# A minibinder for bacterial S-adenosylmethionine decarboxylase proenzyme

The target is S-adenosylmethionine decarboxylase proenzyme from bacteria.

Target sequence: MVENKYIFHNTPAADRGLEQNHSDSNALGHQLMVEYYGCSPELLNDKAHIRGAMLEAASATGATVVGEVFHGFSPHGISGVVVIAESHLAIHTWPEYGYAALDLFTCGDVVDPYKGFDLLRRELGAVRFEVREFFRGRLKPLSGRIRHKPSIVEE

Starting binder sequence: MDEVMRAAGRNMNEVLNKVSDELGLSDYLVEATFDNKEKRGRYFYIVVRHDGKKGRSDRIDAEELAEASKNREKFENVLKKLMKKAVERLR

This is the structural model for those sequences.
């Protein structure tokens, strides 16, 4: 089993604004920030592999892919984004450190991000990873609950 | 996959905010950590950070936390106990 951490945190009061007076079961979305350590330098510098792995990860979450862009840097490193319906995945790799950073922003409950980043863990050869989760778009509801999308109604 | 961790993630921020505010820790960064070690199993603990100092609570089994999280009051009490311990250990 790969060693891992999942880290959640408070939002200090100075950063919360008006939302601290409401239930936070209604955020527009949440973001996972994943740190991949001990990755294969060769794989982290392979743009075709990174693109393929990211597209597979997006599909594994149950998301619909809308578009993608990937760029290779000289002498090494890849930056890429996959746009999914109402969300995105972004990655940066540092082959020289065996390190990659993944950002996954999702809105709504249909997407399972844990399937996506675990697939990427395997595709990058990571020995260890850490996940931090943040909730974003904590707003004052106009009529009760913040809706992520008209077709989703939760209580 | 870990359904408790996913569900706790949505409620964890809210409960951390409430409990940390009640304890006078609203200016502190409070981190709730699920930590999976290969041979030690899955644990939960709280880390508190303030002014470059760090304190770590005792560890509890992640399953124990998951069971407590089924009751909001019990969940809050567990987090409160761990936060207090972490604050005591700030250095």
């Amino acid at each position: 089993m790969v060693e891992n951490k999942y880290i959640f945190h408070n939002t200090p009061a100075a950063d919360r604004g008006l939302e601290q007076n409401h239930s936070d079961s209604n955020a527009l979305g949440h973001q996972l920030m994943v740190e991949y350590y001990g990755c294969s330098p060769e794989l982290l510098n392979d743009k075709a592999h990174i693109r393929g792995a990211m597209l597979e990860a997006a599909s594994a979450t149950g998301a619909t892919v809308v578009g993608e862009v990937f760029h290779g840097f000289s002498p090494h490193g890849i930056s890429g984004v996959v746009v999914i319906a109402e969300s995105h995945l972004a990655i940066h790799t540092w082959p020289e450190y065996g390190y990659a950073a993944l950002d996954l922003f999702t809105c709504g409950d249909v997407v399972d991000p844990y399937k996506g980043f675990d697939l990427l863990r395997r595709e990058l050869g990571a020995v260890r990873f850490e996940v931090r989760e943040f909730f974003r778009g904590r707003l004052k509801p106009l009529s009760g609950r913040i809706r992520h999308k008209p077709s989703i109604v939760e209580e | 996959m870990d359904e408790v961790m996913r569900a706790a993630g949505r409620n964890m921020n809210e409960v951390l905010n409430k409990v940390s505010d009640e304890l006078g820790l609203s200016d502190y960064l409070v981190e709730a950590t699920f930590d999976n070690k290969e041979k030690r199993g899955r644990y939960f603990y709280i880390v508190v950070r303030h002014d470059g100092k760090k304190g770590r609570s005792d560890r509890i089994d992640a399953e124990e936390l998951a069971e407590a999280s089924k009751n909001r009051e019990k969940f809050e009490n567990v987090l409160k106990k761990l936060m207090k311990k972490a604050v005591e250990r700030l250095r």

All structures and binding outcomes here are computational predictions, and none comes from an assay.

## The first strand and the loop before it

The first candidate, Y28A/N36Q, is predicted to bind better than the starting design. Binder position 28, in a loop, hydrogen-bonds to target Asn10 through its backbone, which alanine does as well as tyrosine. On the binder's first strand, Gln36 keeps the backbone pairing with target Asn4 but gives up the side-chain contact that asparagine made. Nearby, binder Glu38 gains a backbone bond to target Val2. Longer strand pairing may explain the gain, though neither replacement can be credited alone. This candidate becomes the current lead.

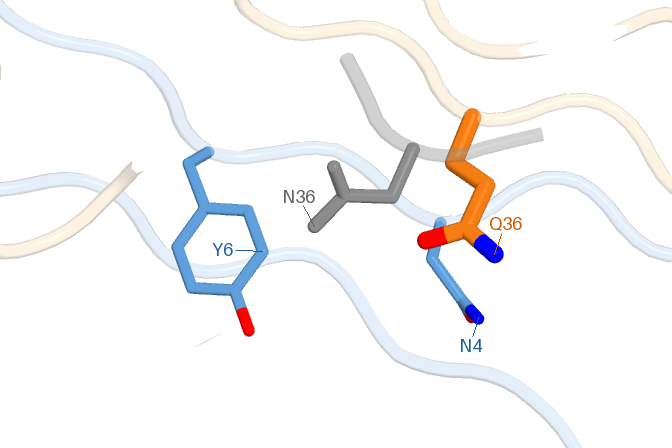
N36Q beside target Asn4 and Tyr6, with the old side chain in gray, the new one in orange and target residues in blue. Throughout, dashed lines are the polar contacts of just the one model drawn; some don't hold up in repeat predictions, and the text doesn't count them.

T33I is predicted to be neutral. On the same binder strand, isoleucine lies against target Lys5 and Ile7 just as threonine does. Both are β-branched and suit a strand, and the extra hydrophobicity seems to add little. Thr33 stays.

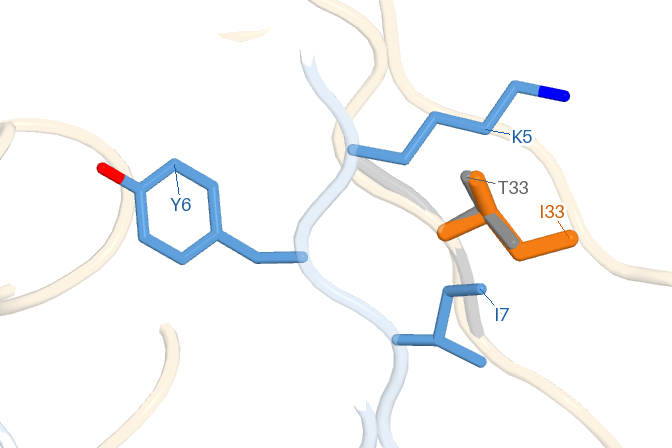
T33I with target Lys5, Tyr6 and Ile7.

With S26W, predicted affinity is higher. Serine in this binder loop offers only a backbone bond to target Ala13. Tryptophan keeps it and spreads its ring against target Ala13, Asp15 and Arg16, which plausibly accounts for the gain. The binder's first helix also changes partners, as Asn17 and Asp21 leave target Arg16 for Arg138, where Asp21 forms a salt bridge. Trp26 joins the current lead.

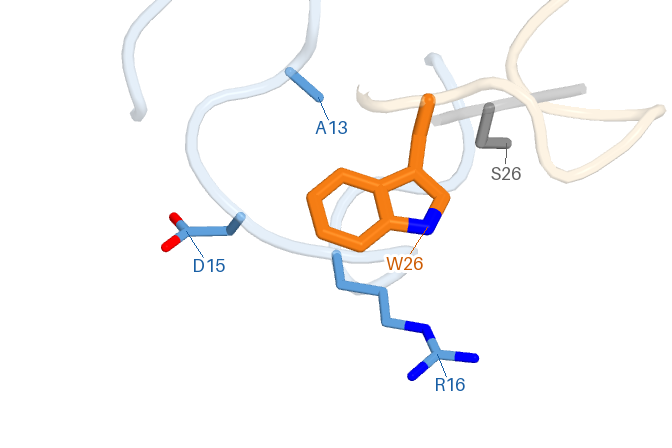
S26W with target Ala13, Asp15 and Arg16.

## The helix near target Asp112

R6A leaves predicted binding about the same. Arg6, in the binder's first helix, forms a salt bridge with target Asp112 and rests against Tyr114, whereas alanine makes no lasting contact. Perhaps the ion pair barely repays the cost of shedding water and ordering a long side chain. The current lead keeps Arg6.

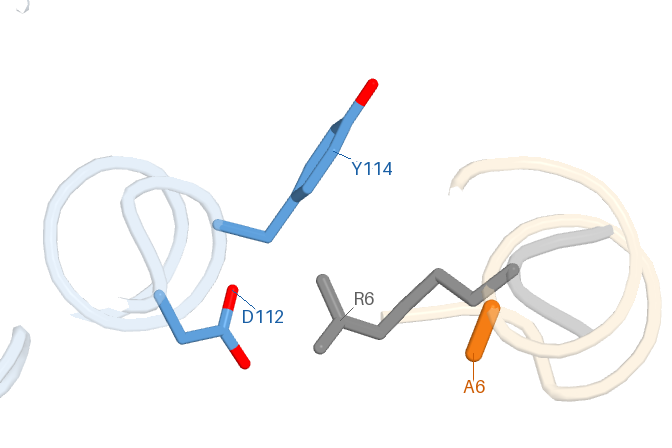
R6A with target Asp112 and Tyr114.

## Along the paired strands

A28Y/D35E is predicted to bind more weakly. The restored binder Tyr28 makes the same backbone bond to target Asn10 as alanine. On the strand, binder Glu35, like aspartate, touches target Lys5 and sits near the like charge of Glu3. The differences lie elsewhere: binder Asn17 and Asp21 return from target Arg138 to Arg16, and binder Trp26 loses target Asp15. The bulky tyrosine may disturb its loop, but the two effects cannot be separated, and neither replacement is kept.

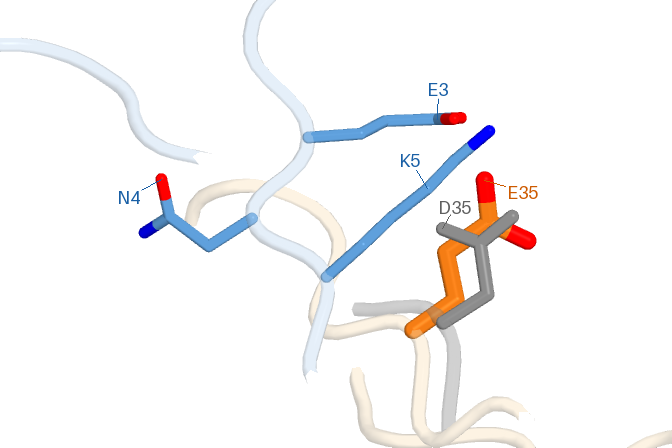
D35E with target Glu3, Asn4 and Lys5.

A32I is predicted to be strongly deleterious. Binder Ala32 sits mid-strand, pairing its backbone with target Phe8. Isoleucine pairs with target Tyr6 instead and presses against both aromatic rings, and the whole pose shifts. Binder Asn13 loses its hydrogen bond to target Thr11, and binder Trp26 loses target Ala13. There seems to be no room for a larger side chain in the original strand register, so Ala32 stays.

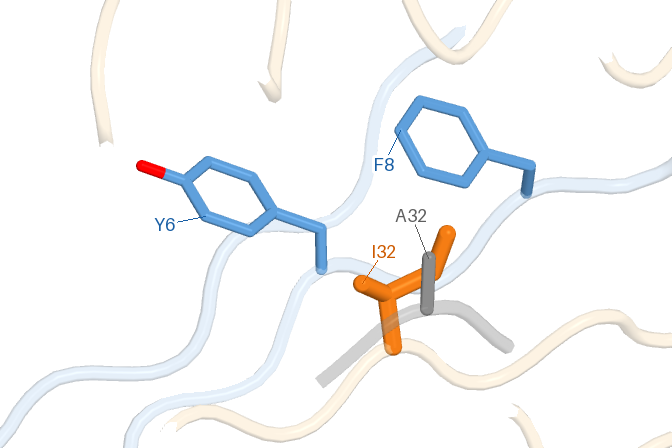
A32I with target Tyr6 and Phe8, the old binder laid onto the new pose.

F34Y/D35E is predicted to bind more tightly. Binder position 34 keeps its backbone pairing with target Tyr6, but its ring now lies against Tyr6 rather than Phe8, while binder Met5 and Phe44 come into contact with Phe8. Binder Glu35 remains near target Glu3 and now forms a salt bridge with Lys5. Binder Trp26 loosens its hold on target Ala13 and Asp15.

Better aromatic packing and the new ion pair could both contribute. However, D35E made no such bridge alongside A28Y, so its value may depend on its neighbours. Both replacements enter the current lead.

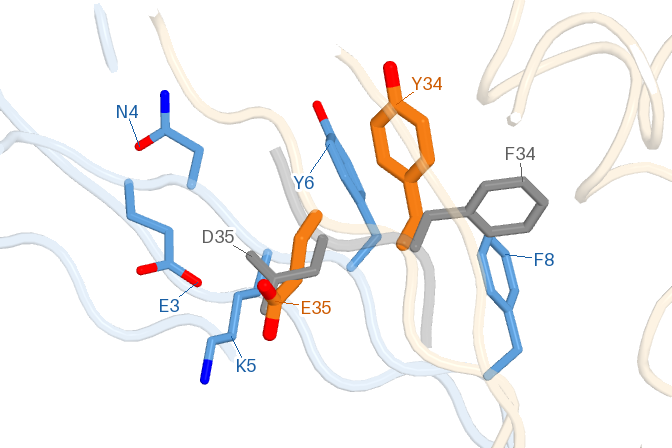
F34Y/D35E with target Glu3, Asn4, Lys5, Tyr6 and Phe8.

Predicted affinity is far lower for W26R/A32L. In the current lead, binder Trp26 only grazes target Pro12, and arginine regains the backbone bond to target Ala13. Binder Leu32 keeps its pairing with target Phe8, but binder Asn17 and Asp21 lose target Arg138. Given the result with isoleucine, crowding at position 32 is a reasonable suspect, although removing the tryptophan may also cost something. The pair is dropped.

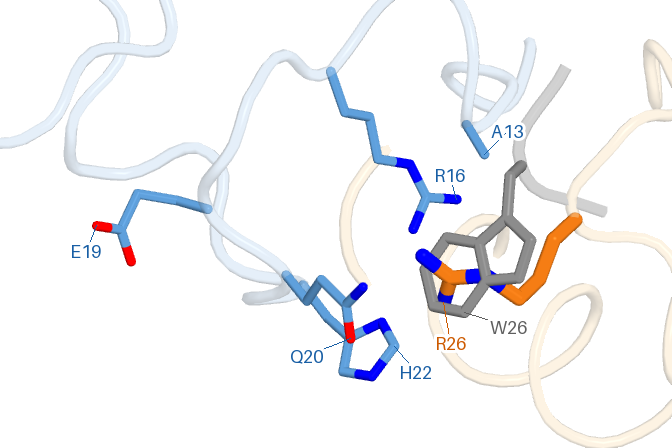
W26R with target Ala13, Arg16, Glu19, Gln20 and His22.

V30Y/E38Y is predicted to bind worse. On the binder strand, Tyr30 reproduces valine's backbone bonds and packing with target Asn10. In the following loop, binder Glu38 merely brushes target Met1, whereas Tyr38 pairs with and leans against Val2. The binder helix, however, loses its contacts from Met5 to target Phe8, Asn13 to target Thr11 and Asn17 to target Arg138. These losses may outweigh the gain at the edge, though which tyrosine causes them is unclear. Neither is carried forward.

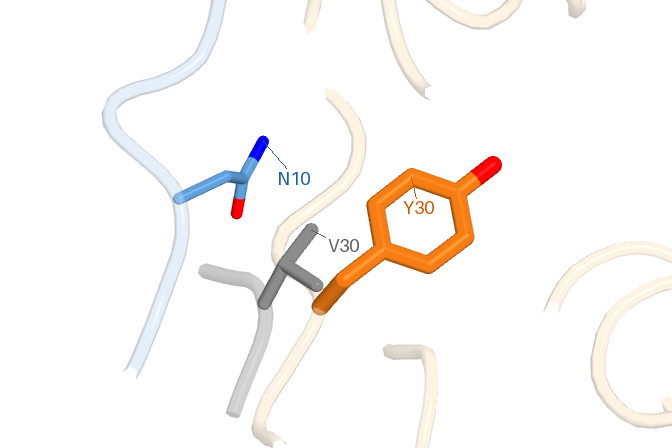
V30Y with target Asn10.

## The helix and strand around target Phe8 and His9

M12I is predicted to be deleterious. Both side chains reach from the binder helix to target Phe8, but with isoleucine, binder Phe44 loses that ring and binder Arg6 loses its salt bridge to target Asp112. A β-branched residue is less comfortable in a helix and may fit the ring less well than flexible methionine. Met12 stays.

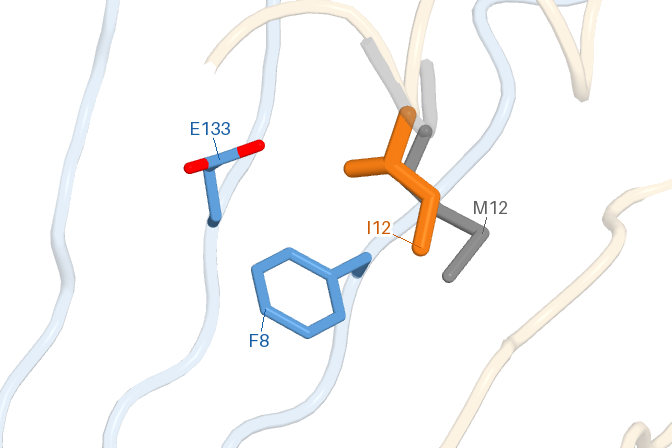
M12I with target Phe8 and Glu133.

For R10V/T33M, predicted affinity is lower. Position 10 of the binder helix has no persistent target contact as either arginine or valine. On the strand, binder Met33 touches target Lys5 as well as Ile7, yet binder Asn17 and Asp21 again trade target Arg138 for Arg16. This candidate alone cannot assign the loss to either replacement, and it is set aside.

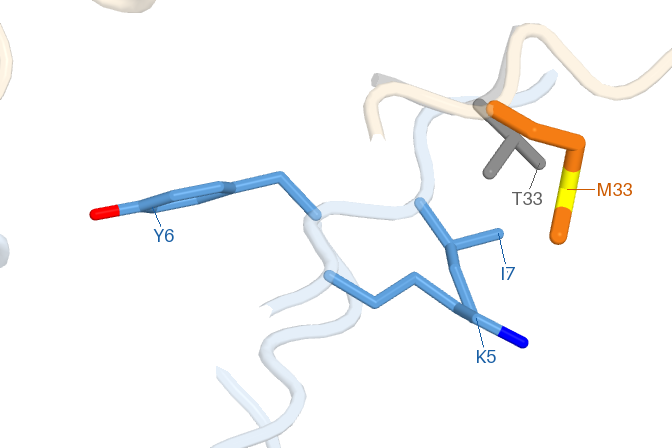
T33M with target Lys5, Tyr6 and Ile7.

R10V by itself is also predicted to bind worse, so the previous loss need not involve Met33. Binder position 10 still has no steady partner, and direct contacts do not explain the result. Valine's poor helix propensity may subtly alter the packing, as binder Phe44 loses target Phe8 and binder Glu31 loses target Ile7. Arg10 is retained.

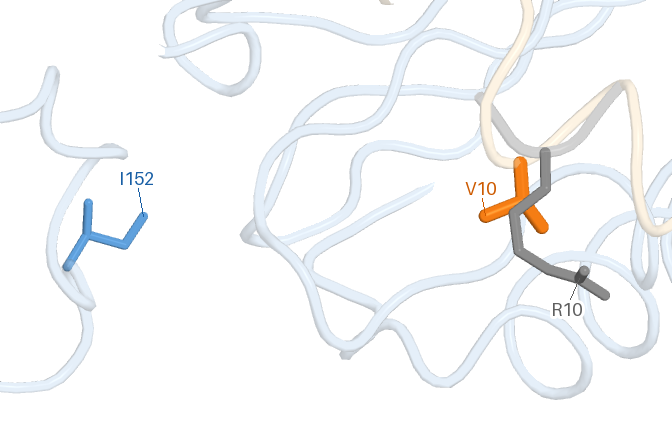
R10V with target Ile152.

Q36R is predicted to bind about as well as the current lead. At the end of the binder strand, arginine loses glutamine's backbone pairing with target Asn4 and only skims Glu3 and Asn4. Neighbouring binder Lys37 gains a salt bridge to target Glu3, which may compensate. Gln36 stays.

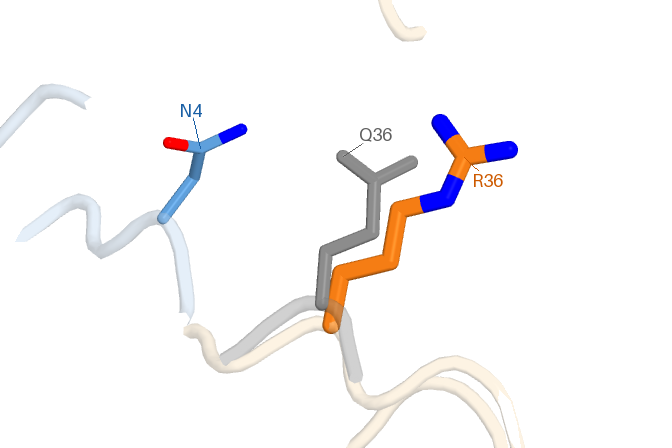
Q36R with target Asn4.

S20D/E31L is predicted to bind far more weakly. In the current lead, Ser20 on the binder helix hydrogen-bonds to target Asn10, while Glu31 on the binder strand lies against target Ile7 and His9 and forms a salt bridge with Arg132. The candidate has no reliable modelled pose, so its contacts cannot be read. Leucine cannot make that salt bridge, and aspartate puts a charge where a small hydroxyl fitted. Either could be responsible, and both are discarded.

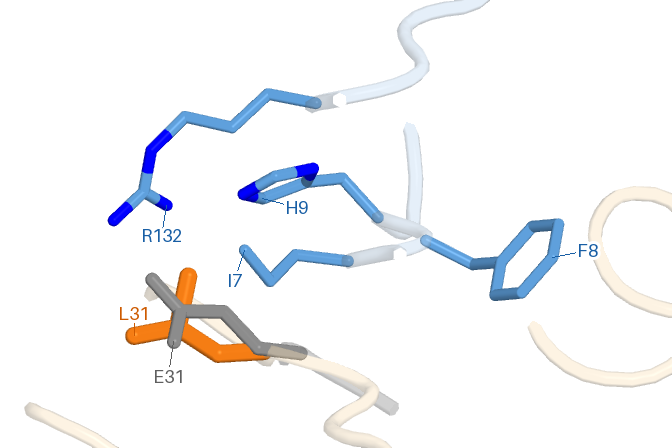
E31L with target Ile7, Phe8, His9 and Arg132, the variant laid onto the earlier design's pose.

With M12D, predicted affinity falls sharply. Aspartate on the binder helix loses methionine's contact with target Phe8, and binder Met5 leaves the ring too. The helix's links to target Asp112 and Arg138 also suffer. A short, charged side chain probably suits this hydrophobic spot poorly, and it does more predicted harm than isoleucine, which at least keeps the contact. Met12 remains.

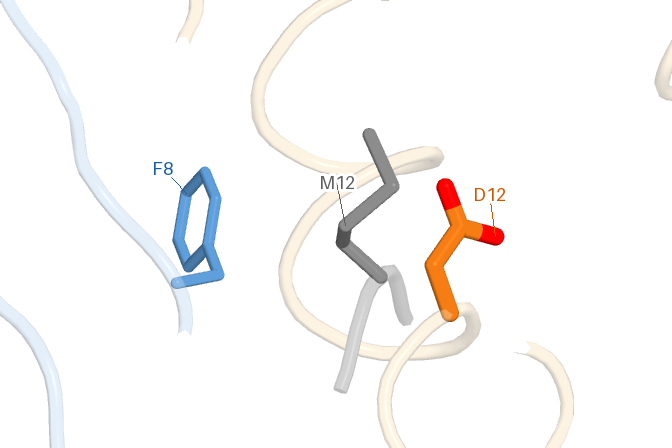
M12D with target Phe8.

## The complex as a whole

The best design is the lead established by F34Y/D35E, carrying S26W/Y28A/F34Y/D35E/N36Q in all. It is predicted to bind far better than the starting design, and its interface is modelled with confidence.

Final binder sequence: MDEVMRAAGRNMNEVLNKVSDELGLWDALVEATYEQKEKRGRYFYIVVRHDGKKGRSDRIDAEELAEASKNREKFENVLKKLMKKAVERLR

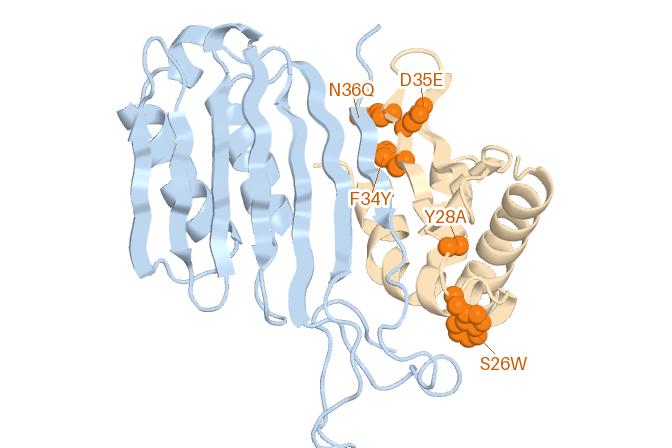
The final complex, with the target in pale blue, the binder in pale orange and side chains that differ from the start as orange spheres.

## What this target wants from a binder

The predictions favor a binder strand that pairs with the target from Asn4 to Asn10, through the backbones of binder positions 36, 34, 32 and 30. Position 32 appears to need a small side chain such as alanine. Tyr34 and Glu35 are favored together, facing target Tyr6 and Lys5, while positions 33 and 36 tolerate some change.

Target Phe8 favors hydrophobic company from binder Met5, Met12 and Phe44, with methionine preferred at position 12. The leading model also pairs binder Ser20 with target Asn10 and binder Glu31 with target Arg132, and these are best preserved, though they were only changed together. Contact from binder Asn17 and Asp21 to target Arg138 accompanies the better predictions, whereas the salt bridge from binder Arg6 appears dispensable. In the loop, tryptophan is favored over serine at binder position 26, although its contacts vary, and both comparisons involving position 28 favor the design with alanine.

The predictions argue against bulk at binder position 32, a negative charge at 12, and β-branched residues at helix positions 10 and 12, even where the side chain makes no steady contact with the target.